Researcher: The target is a transglycosylase SLT domain-containing protein, possibly just one domain of it: MGITPAYGYNPNIESYKLYAHMKLLNDKQYRCLVTLWNLESKWNPKADNPKSSAYGIPQLLNMSETNPYKQIDLGIKYITYHKIYKGDMCKALERHKKVGHY

The starting antibody Fv, numbered sequentially along each chain: VH: EVQLVESGGGLVQPGRSLKLSCLASGSSLSNYNMKWIRQAPGKGLEWVASIYREIGGKYYADTVKGRFTISRDNARNTLYLQMTSLRSEDTALYYCAAEYLSKTSPPKFFWGPGTVVTVSS VL: EIVLTQSPTTMAASPGEKVTLNCLASSSVRQITWYQQKSGASPKLWIYGTSNLASGVPNRFSGSGSGTSYSLAISSMEAEDVATYYCLHLSINPPYTFGAGTKLELK

Modelled complex:
């Protein structure tokens, strides 16, 4: 890790995406999730919203987990148990497109 | 912003049941993650149960799992804790707490004054 | 599950003394929250996001730390600071645990 850009560049982003792909046994769900978390954090596990408790790759509120792969697990779990999304990553993306957050 | 007032505590014998209520005013309970937190006499704070705004399910500490049920009635703006099979170690002051989370503001927390539950023969 | 260990259990300080309260997490966390609880009162949010003072908290208080080791400090003890201080790790998944608390007394 040489120079870190202002928004917290991480050269391991492809490894994070591969991990998420293997967790989601579905290419459409994977592509929706990749798009969603690019909008949220650009897949940066250190992305920090200074105005709220949102943090990490999934930008979950109250996120205190620092390990990128555990962040991915928690983000997928949040969407899975969400009353509206019910495990559909594309519904979470659709919400983000409509109102700017999921 | 939201004001919380707990009620329903009292003196009960072991093995009995009580139902605690937490009435909210000034804002709708549906805007918050709701929690019950208890404090035994002279002891620290212990999380008991949670119900979340956006994710499904109800969550319990291992010490109360299977005996306590958290629920809320948004129409009455009231949170409940149904307690069954009460034990002496459940003796505590029970707080209702509301957690407001937003993408555009820091977390905010609101607590009631608590209601006392005493489990004694 | 992350366990929070607070030390010392009890601490006494004279007015004007510097006070440091510790919270050790069993594994790395992003941030820690602190509550203040005075005898007979509900807990109050005191420090959030490790180092941000809640509304109304005097500037003599500070929070710091990273990884597993966090602290709450008072630069100059005052009588009104007598309370029990709890650390908490906020999480979207239970279980939530408070530290057991540090009781701060006036010497």
């Amino acid at each position: 890790m040489g120079i870190t850009p202002a928004y917290g560049y991480n050269p391991n982003i492809e490894s994070y995406k591969l991990y998420a792909h293997m967790k989601l046994l579905n290419d459409k769900q994977y592509r929706c999730l990749v798009t969603l978390w690019n909008l949220e954090s650009k897949w940066n596990p250190k992305a920090d919203n200074p105005k709220s408790s949102a943090y990490g790759i999934p930008q979950l509120l109250n996120m205190s987990e620092t390990n990128p792969y555990k962040q991915i697990d928690l983000g997928i779990k949040y969407i899975t148990y969400h009353k509206i999304y019910k495990g559909d990553m594309c519904k979470a993306l659709e919400r983000h497109k409509k109102v700017g957050h999921y | 912003e939201v004001q919380l007032v707990e009620s329903g505590g009292g003196l009960v014998q072991p093995g009995r049941s009580l139902k605690l209520s937490c009435l909210a005013s000034g804002s709708s309970l549906s805007n918050y993650n709701m929690k019950w937190i208890r404090q035994a006499p002279g002891k620290g704070l212990e999380w008991v149960a949670s119900i979340y705004r956006e994710i499904g399910g109800k969550y319990y500490a291992d010490t109360v799992k299977g005996r306590f049920t958290i629920s809320r009635d948004n129409a009455r703006n009231t949170l409940y804790l149904q307690m069954t099979s009460l034990r002496s170690e459940d003796t505590a002051l029970y707080y209702c707490a509301a957690e407001y989370l937003s993408k555009t503001s820091p977390p905010k927390f609101f607590w009631g004054p608590g209601t006392v539950v005493t489990v004694s023969s | 599950e992350i366990v929070l260990t607070q030390s010392p259990t009890t601490m006494a300080a004279s007015p004007g003394e510097k006070v440091t309260l510790n919270c050790l997490a069993s594994s790395s966390v992003r941030q820690i929250t602190w509550y203040q609880q005075k005898s007979g009162a509900s807990p109050k949010l005191w420090i959030y996001g490790t180092s941000n003072l809640a509304s109304g908290v005097p500037n003599r208080f500070s929070g710091s730390g990273s990884g597993t080791s966090y602290s709450l400090a008072i630069s100059s003890m005052e009588a009104e600071d007598v309370a029990t201080y709890y650390c908490l790790h906020l999480s979207i998944n239970p279980p939530y645990t408070f530290g057991a608390g540090t009781k701060l007394e006036l010497k």

All structures and binding outcomes here are computed predictions, with nothing measured in an assay.

Heavy Leu101, in CDR-H3, rests against the target's Leu61 and Asn62. What does methionine in its place do to binding?

Modeller: It sharply erodes predicted binding, and no reliable pose emerges. Methionine is also hydrophobic, so leucine's branched shape may be what suits this spot.

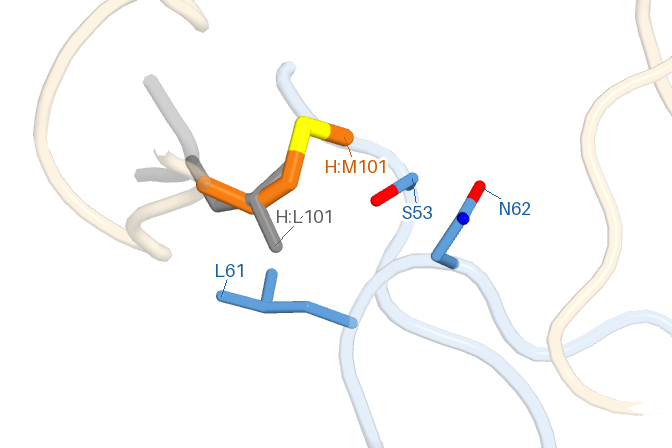
Methionine in place of heavy Leu101 near target Leu61 and Asn62, with the old side chain gray, the new one orange and the target blue. The close-ups each come from a single predicted structure, whose polar contacts are dashed; the text follows the consensus of the predictions, so the two can differ.

Researcher: Light Leu90, in CDR-L3, touches target Asn62, and its backbone hydrogen-bonds to Ser64. Is phenylalanine there favourable?

Modeller: It is predicted to be unfavourable, with the complex left uncertain. The ring may be too bulky beside that target loop.

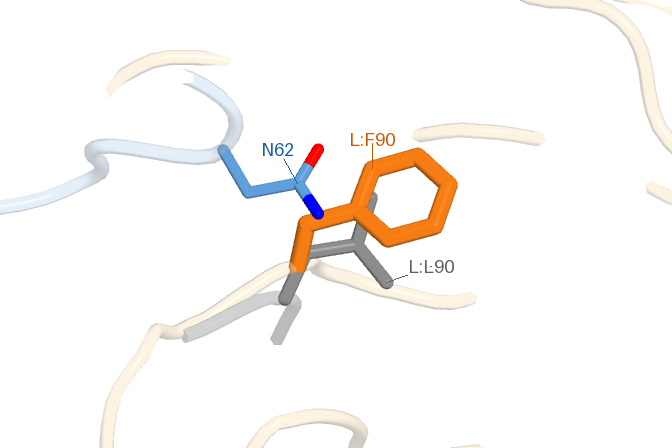
Phenylalanine in place of light Leu90, with target Asn62.

Researcher: Take leucine in place of heavy Glu99, glutamine in place of heavy Pro106 and leucine in place of light Val29. Glu99 hydrogen-bonds to target Asn62, Pro106 grazes target Lys51, and Val29 grazes target Ser64 and Thr66. How does the thermodynamic favourability of binding respond?

Modeller: The prediction drops steeply, without a dependable pose. Leucine cannot make glutamate's hydrogen bond, though any of these changes could contribute.

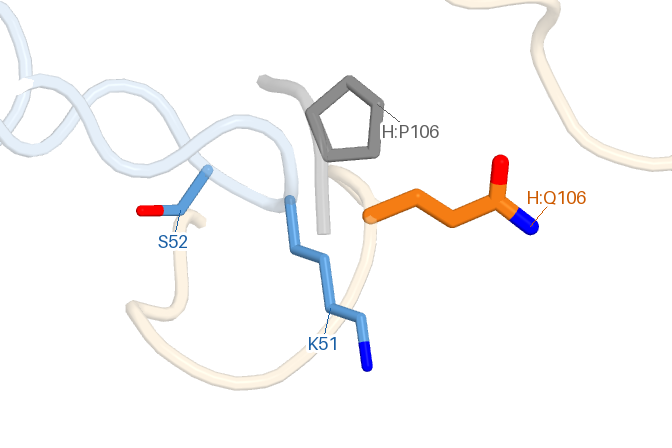
Glutamine in place of heavy Pro106, with target Lys51 and Ser52.

Researcher: Heavy Lys103 forms a salt bridge with target Glu40, hydrogen-bonds with Asn49, Ser52 and Gln59, and lies against Leu61 and His101. How does phenylalanine there change binding?

Modeller: Expected binding is much weaker, and the antibody has no clear placement. An uncharged ring cannot pair with the target's Glu40, which probably explains much of the loss.

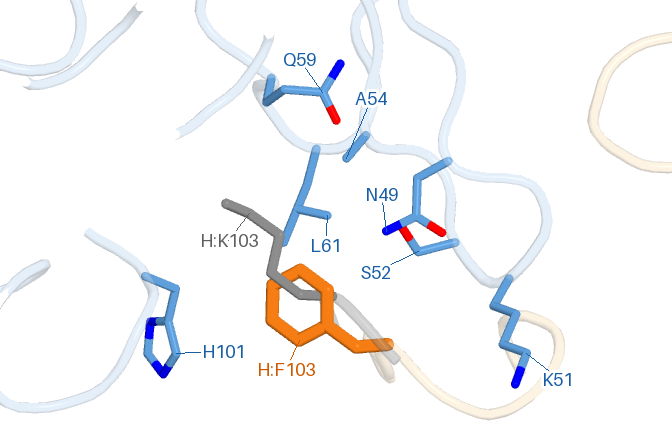
Phenylalanine in place of heavy Lys103, laid onto the earlier pose, with target Asn49, Ser52, Gln59 and Leu61.

Researcher: What about aspartate in place of heavy Leu101, glycine in place of light Arg30 and valine in place of light Ile92? On the target, Leu101 meets Leu61 and Asn62, Arg30 pairs with Asp48 and touches Tyr55 and Ser64, and Ile92 meets Asn62 and Leu74.

Modeller: That is modelled as unfavourable, with an unresolved pose. Each change trims a contacting side chain, so lost packing is plausible, but their effects cannot be separated.

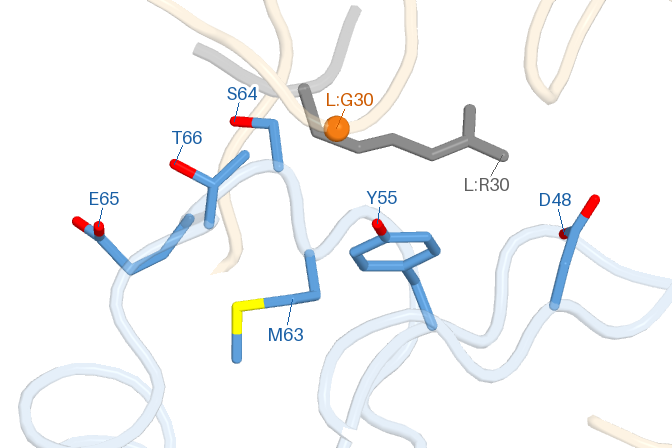
Glycine in place of light Arg30, with target Asp48, Tyr55 and Ser64.

Researcher: Heavy Glu54, in CDR-H2, hydrogen-bonds to target Tyr78, leans on His82 and shares a backbone hydrogen bond with Lys83. How favourable is binding with threonine there, histidine in place of heavy Leu101 and glutamine in place of heavy Pro106?

Modeller: Computed favourability falls a long way, and no trustworthy complex forms. Losing an acid and making position 101 polar could both matter.

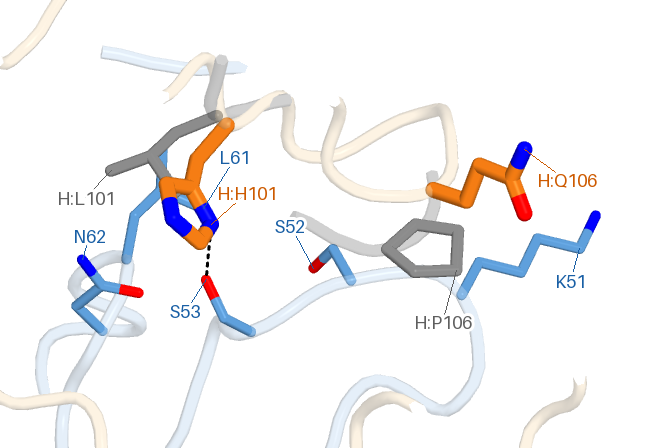
Histidine in place of heavy Leu101 and glutamine in place of heavy Pro106, with target Lys51, Leu61 and Asn62.

Researcher: Consider asparagine in place of heavy Glu54, glutamine in place of heavy Leu101 and serine in place of light Leu90. The originals contact the target around Tyr78, Leu61 and Asn62, respectively. What happens to binding?

Modeller: It erodes badly in the prediction, leaving the docking in doubt. Both leucines turn polar and a charge disappears, so no single cause stands out.

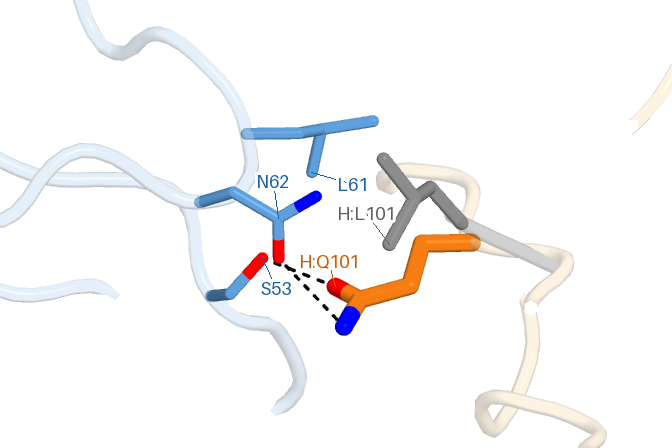
Glutamine in place of heavy Leu101, with target Leu61 and Asn62.

Researcher: Is threonine in place of heavy Leu101, beside target Leu61 and Asn62, favourable alone?

Modeller: It is expected to be strongly unfavourable, with no settled pose. Threonine is branched but shorter and more polar, suggesting that leucine's reach and hydrophobicity matter along with its shape.

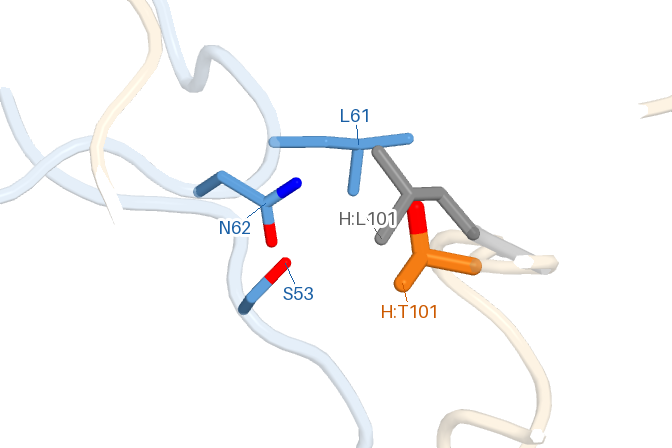
Threonine in place of heavy Leu101, with target Ser53, Leu61 and Asn62.

Researcher: How is favourability affected by lysine in place of heavy Glu54, glycine in place of heavy Leu101 and isoleucine in place of light Val29? The originals sit by target Tyr78, Leu61 and Thr66, respectively.

Modeller: It goes far down in the model, which cannot place the antibody reliably. Lysine brings positive charge near target Lys83 and glycine removes the leucine's packing; either might be costly.

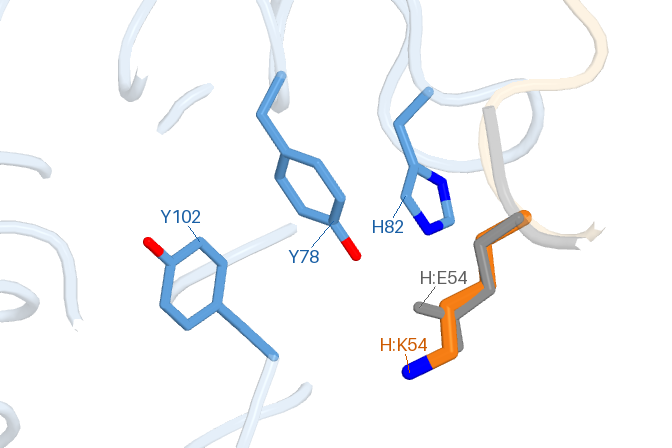
Lysine in place of heavy Glu54, with target Tyr78, His82 and Tyr102.

Researcher: In the light chain, take glutamate in place of Ser28, methionine in place of Arg30 and glutamate in place of Asn93. On the target, Ser28 brushes Thr66, Arg30 pairs with Asp48, and Asn93 brushes Leu74 and Lys77. How does binding change?

Modeller: Predicted binding suffers heavily, and the arrangement is uncertain. Together these make the light chain more negative, which may sit poorly near target Asp48.

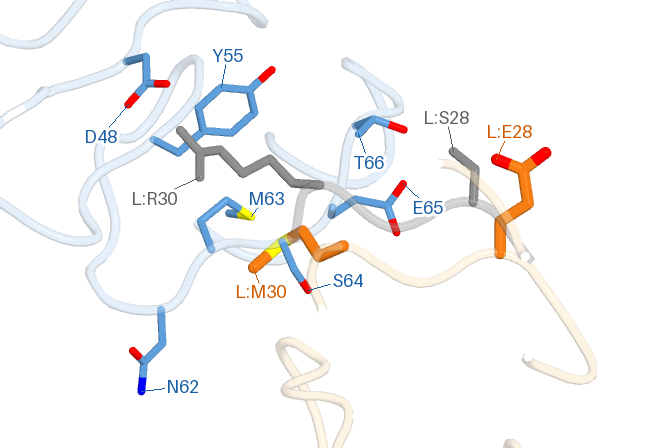
Methionine in place of light Arg30 and glutamate in place of light Ser28, laid onto the earlier pose, with target Asp48, Tyr55 and Thr66.

Researcher: Is it favourable to combine asparagine in place of heavy Ser105, glutamate in place of light Ser28 and valine in place of light Ser91? Ser105 shares a backbone hydrogen bond with target Lys51, while the others skim target Thr66 and Asn62.

Modeller: The prediction is very unfavourable, with no convincing pose. The original contacts offer little explanation.

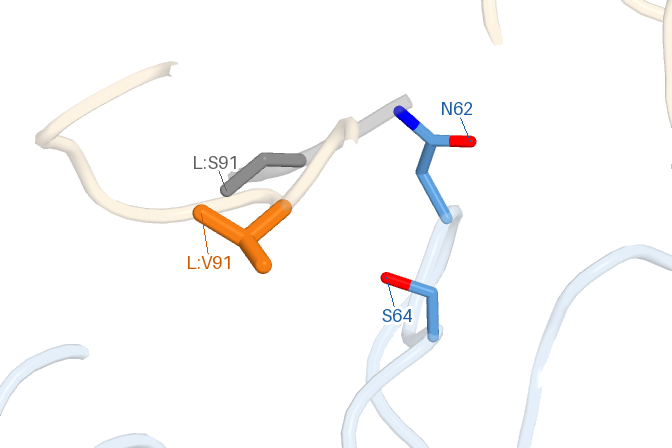
Valine in place of light Ser91, with target Asn62 and Ser64.

Researcher: Heavy Glu54 bonds to target Tyr78 and Lys83. What does asparagine alone there do to favourability?

Modeller: The computed value falls greatly, and the pose is unreliable. Asparagine can still hydrogen-bond, so the missing charge or shorter reach may be responsible.

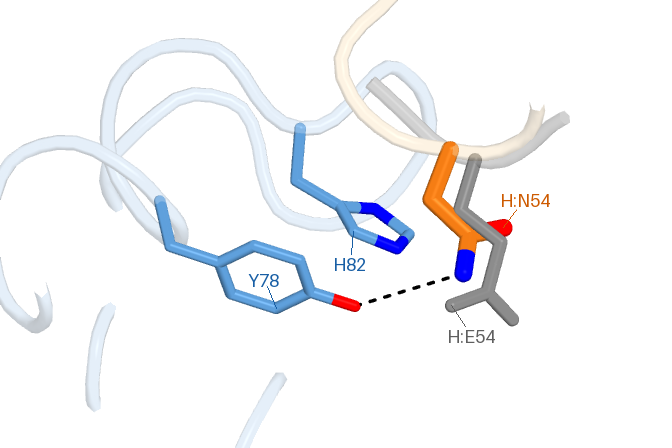
Asparagine in place of heavy Glu54, with target Tyr78 and His82.

Researcher: And how does aspartate in place of heavy Glu54, with those same neighbours, change binding?

Modeller: It boosts predicted binding, and this becomes the working design. Aspartate keeps the hydrogen bonds to target Tyr78 and Lys83, and nestles against Tyr78 instead of His82. Since asparagine is nearly the same size, negative charge appears important, with the shorter acid perhaps fitting more snugly.

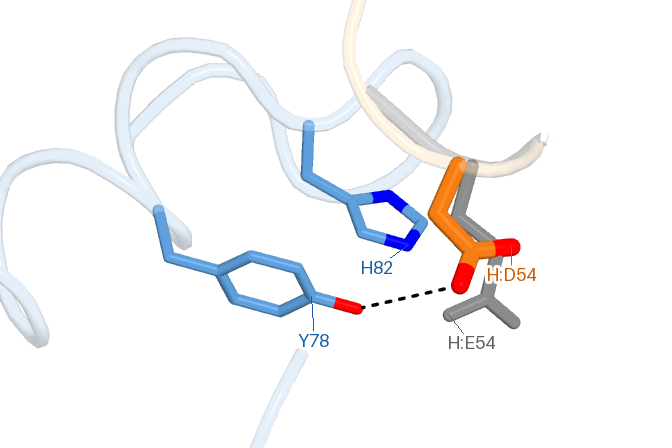
Aspartate in place of heavy Glu54, with target Tyr78 and His82.

Researcher: Heavy Ile55 lies against target Tyr78 and Tyr81. Is tryptophan there favourable?

Modeller: It is modelled as much less favourable than the working design. It keeps both tyrosines and reaches target Lys77, but heavy Pro107 loses touch with target Ser53. The large ring may shift how the antibody sits.

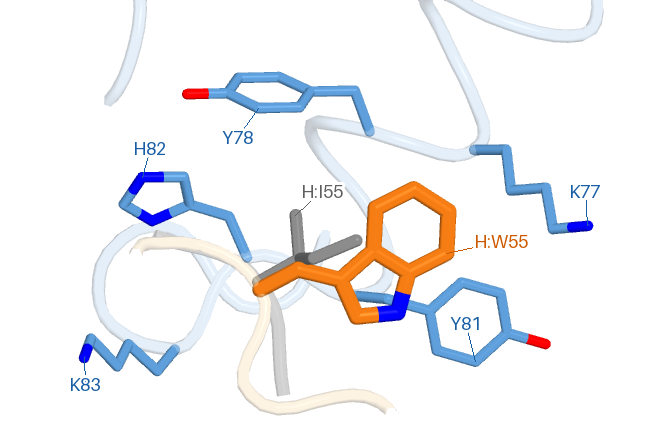
Tryptophan in place of heavy Ile55, with target Lys77, Tyr78 and Tyr81.

Researcher: Take phenylalanine in place of heavy Tyr52, asparagine in place of heavy Gly56 and lysine in place of light Ser91. The heavy residues bond through their backbones to target Lys83 and Tyr81, respectively, and Ser91 skims target Asn62. How does favourability respond?

Modeller: It goes up in the prediction, and all three join the working design. Both backbone bonds persist, heavy Asn56 adds packing against target Lys83, and light Lys91 only grazes target Asn62 and Ser64. The added packing may help, but no change is isolated.

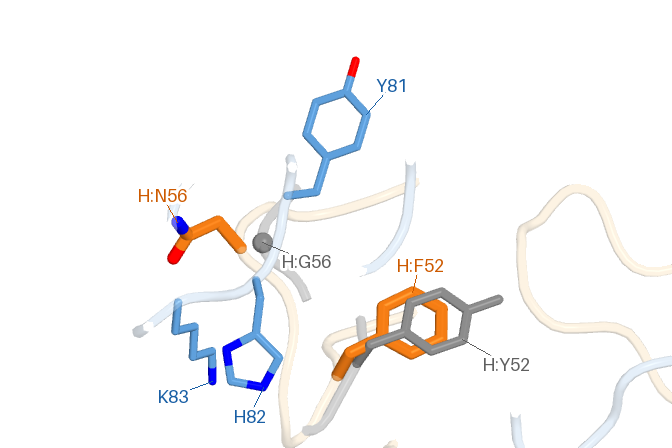
Asparagine in place of heavy Gly56 and phenylalanine in place of heavy Tyr52, with target Tyr81, His82 and Lys83.

Researcher: Heavy Gly57 has no lasting contact with the target. What does leucine there do to binding?

Modeller: It strengthens expected binding and is kept. Leucine settles against target Tyr81, and heavy Tyr59 gains a hydrogen bond to target Lys77. It probably covers aromatic surface that glycine leaves bare.

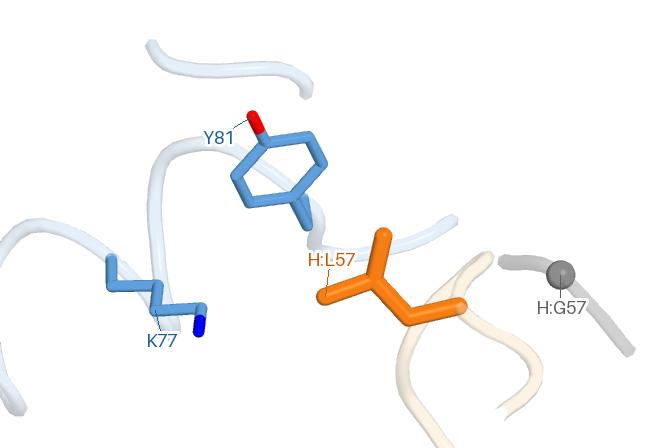
Leucine in place of heavy Gly57, with target Lys77 and Tyr81.

Researcher: Which design is best overall?

Modeller: The one with heavy Phe52, Asp54, Asn56 and Leu57 plus light Lys91, confidently posed and predicted to bind far better than the start: VH: EVQLVESGGGLVQPGRSLKLSCLASGSSLSNYNMKWIRQAPGKGLEWVASIFRDINLKYYADTVKGRFTISRDNARNTLYLQMTSLRSEDTALYYCAAEYLSKTSPPKFFWGPGTVVTVSS VL: EIVLTQSPTTMAASPGEKVTLNCLASSSVRQITWYQQKSGASPKLWIYGTSNLASGVPNRFSGSGSGTSYSLAISSMEAEDVATYYCLHLKINPPYTFGAGTKLELK

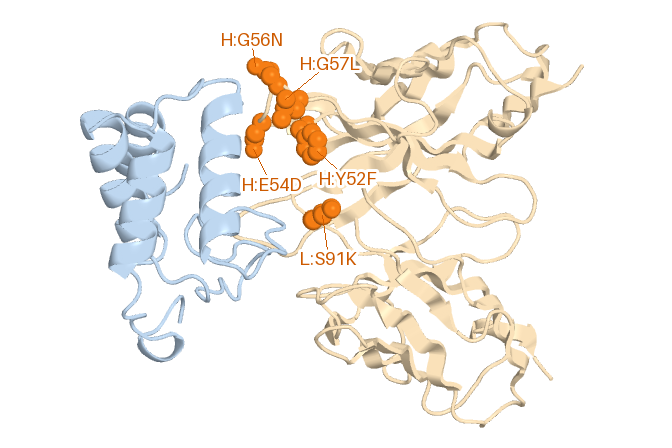
The final complex, target pale blue and antibody pale orange, with side chains that differ from the start as orange spheres.

Researcher: What does this target want from a binder?

Modeller: Around target Tyr78, Tyr81 and Lys83, the predictions favour CDR-H2 backbone hydrogen bonds, a short acid at heavy 54 and medium aliphatic side chains at heavy 55 and 57. In CDR-H3, they favour lysine at 103 for target Glu40 and leucine at 101 for target Leu61 and Asn62.

Heavy Glu99, light Arg30 and light Ile92 also hold the target's loops, though none is changed alone, and Arg30's salt bridge is absent from the final complex. The predictions argue against losing the charge at heavy 54 or 103, replacing heavy Leu101, or putting large rings at heavy 55 or light 90.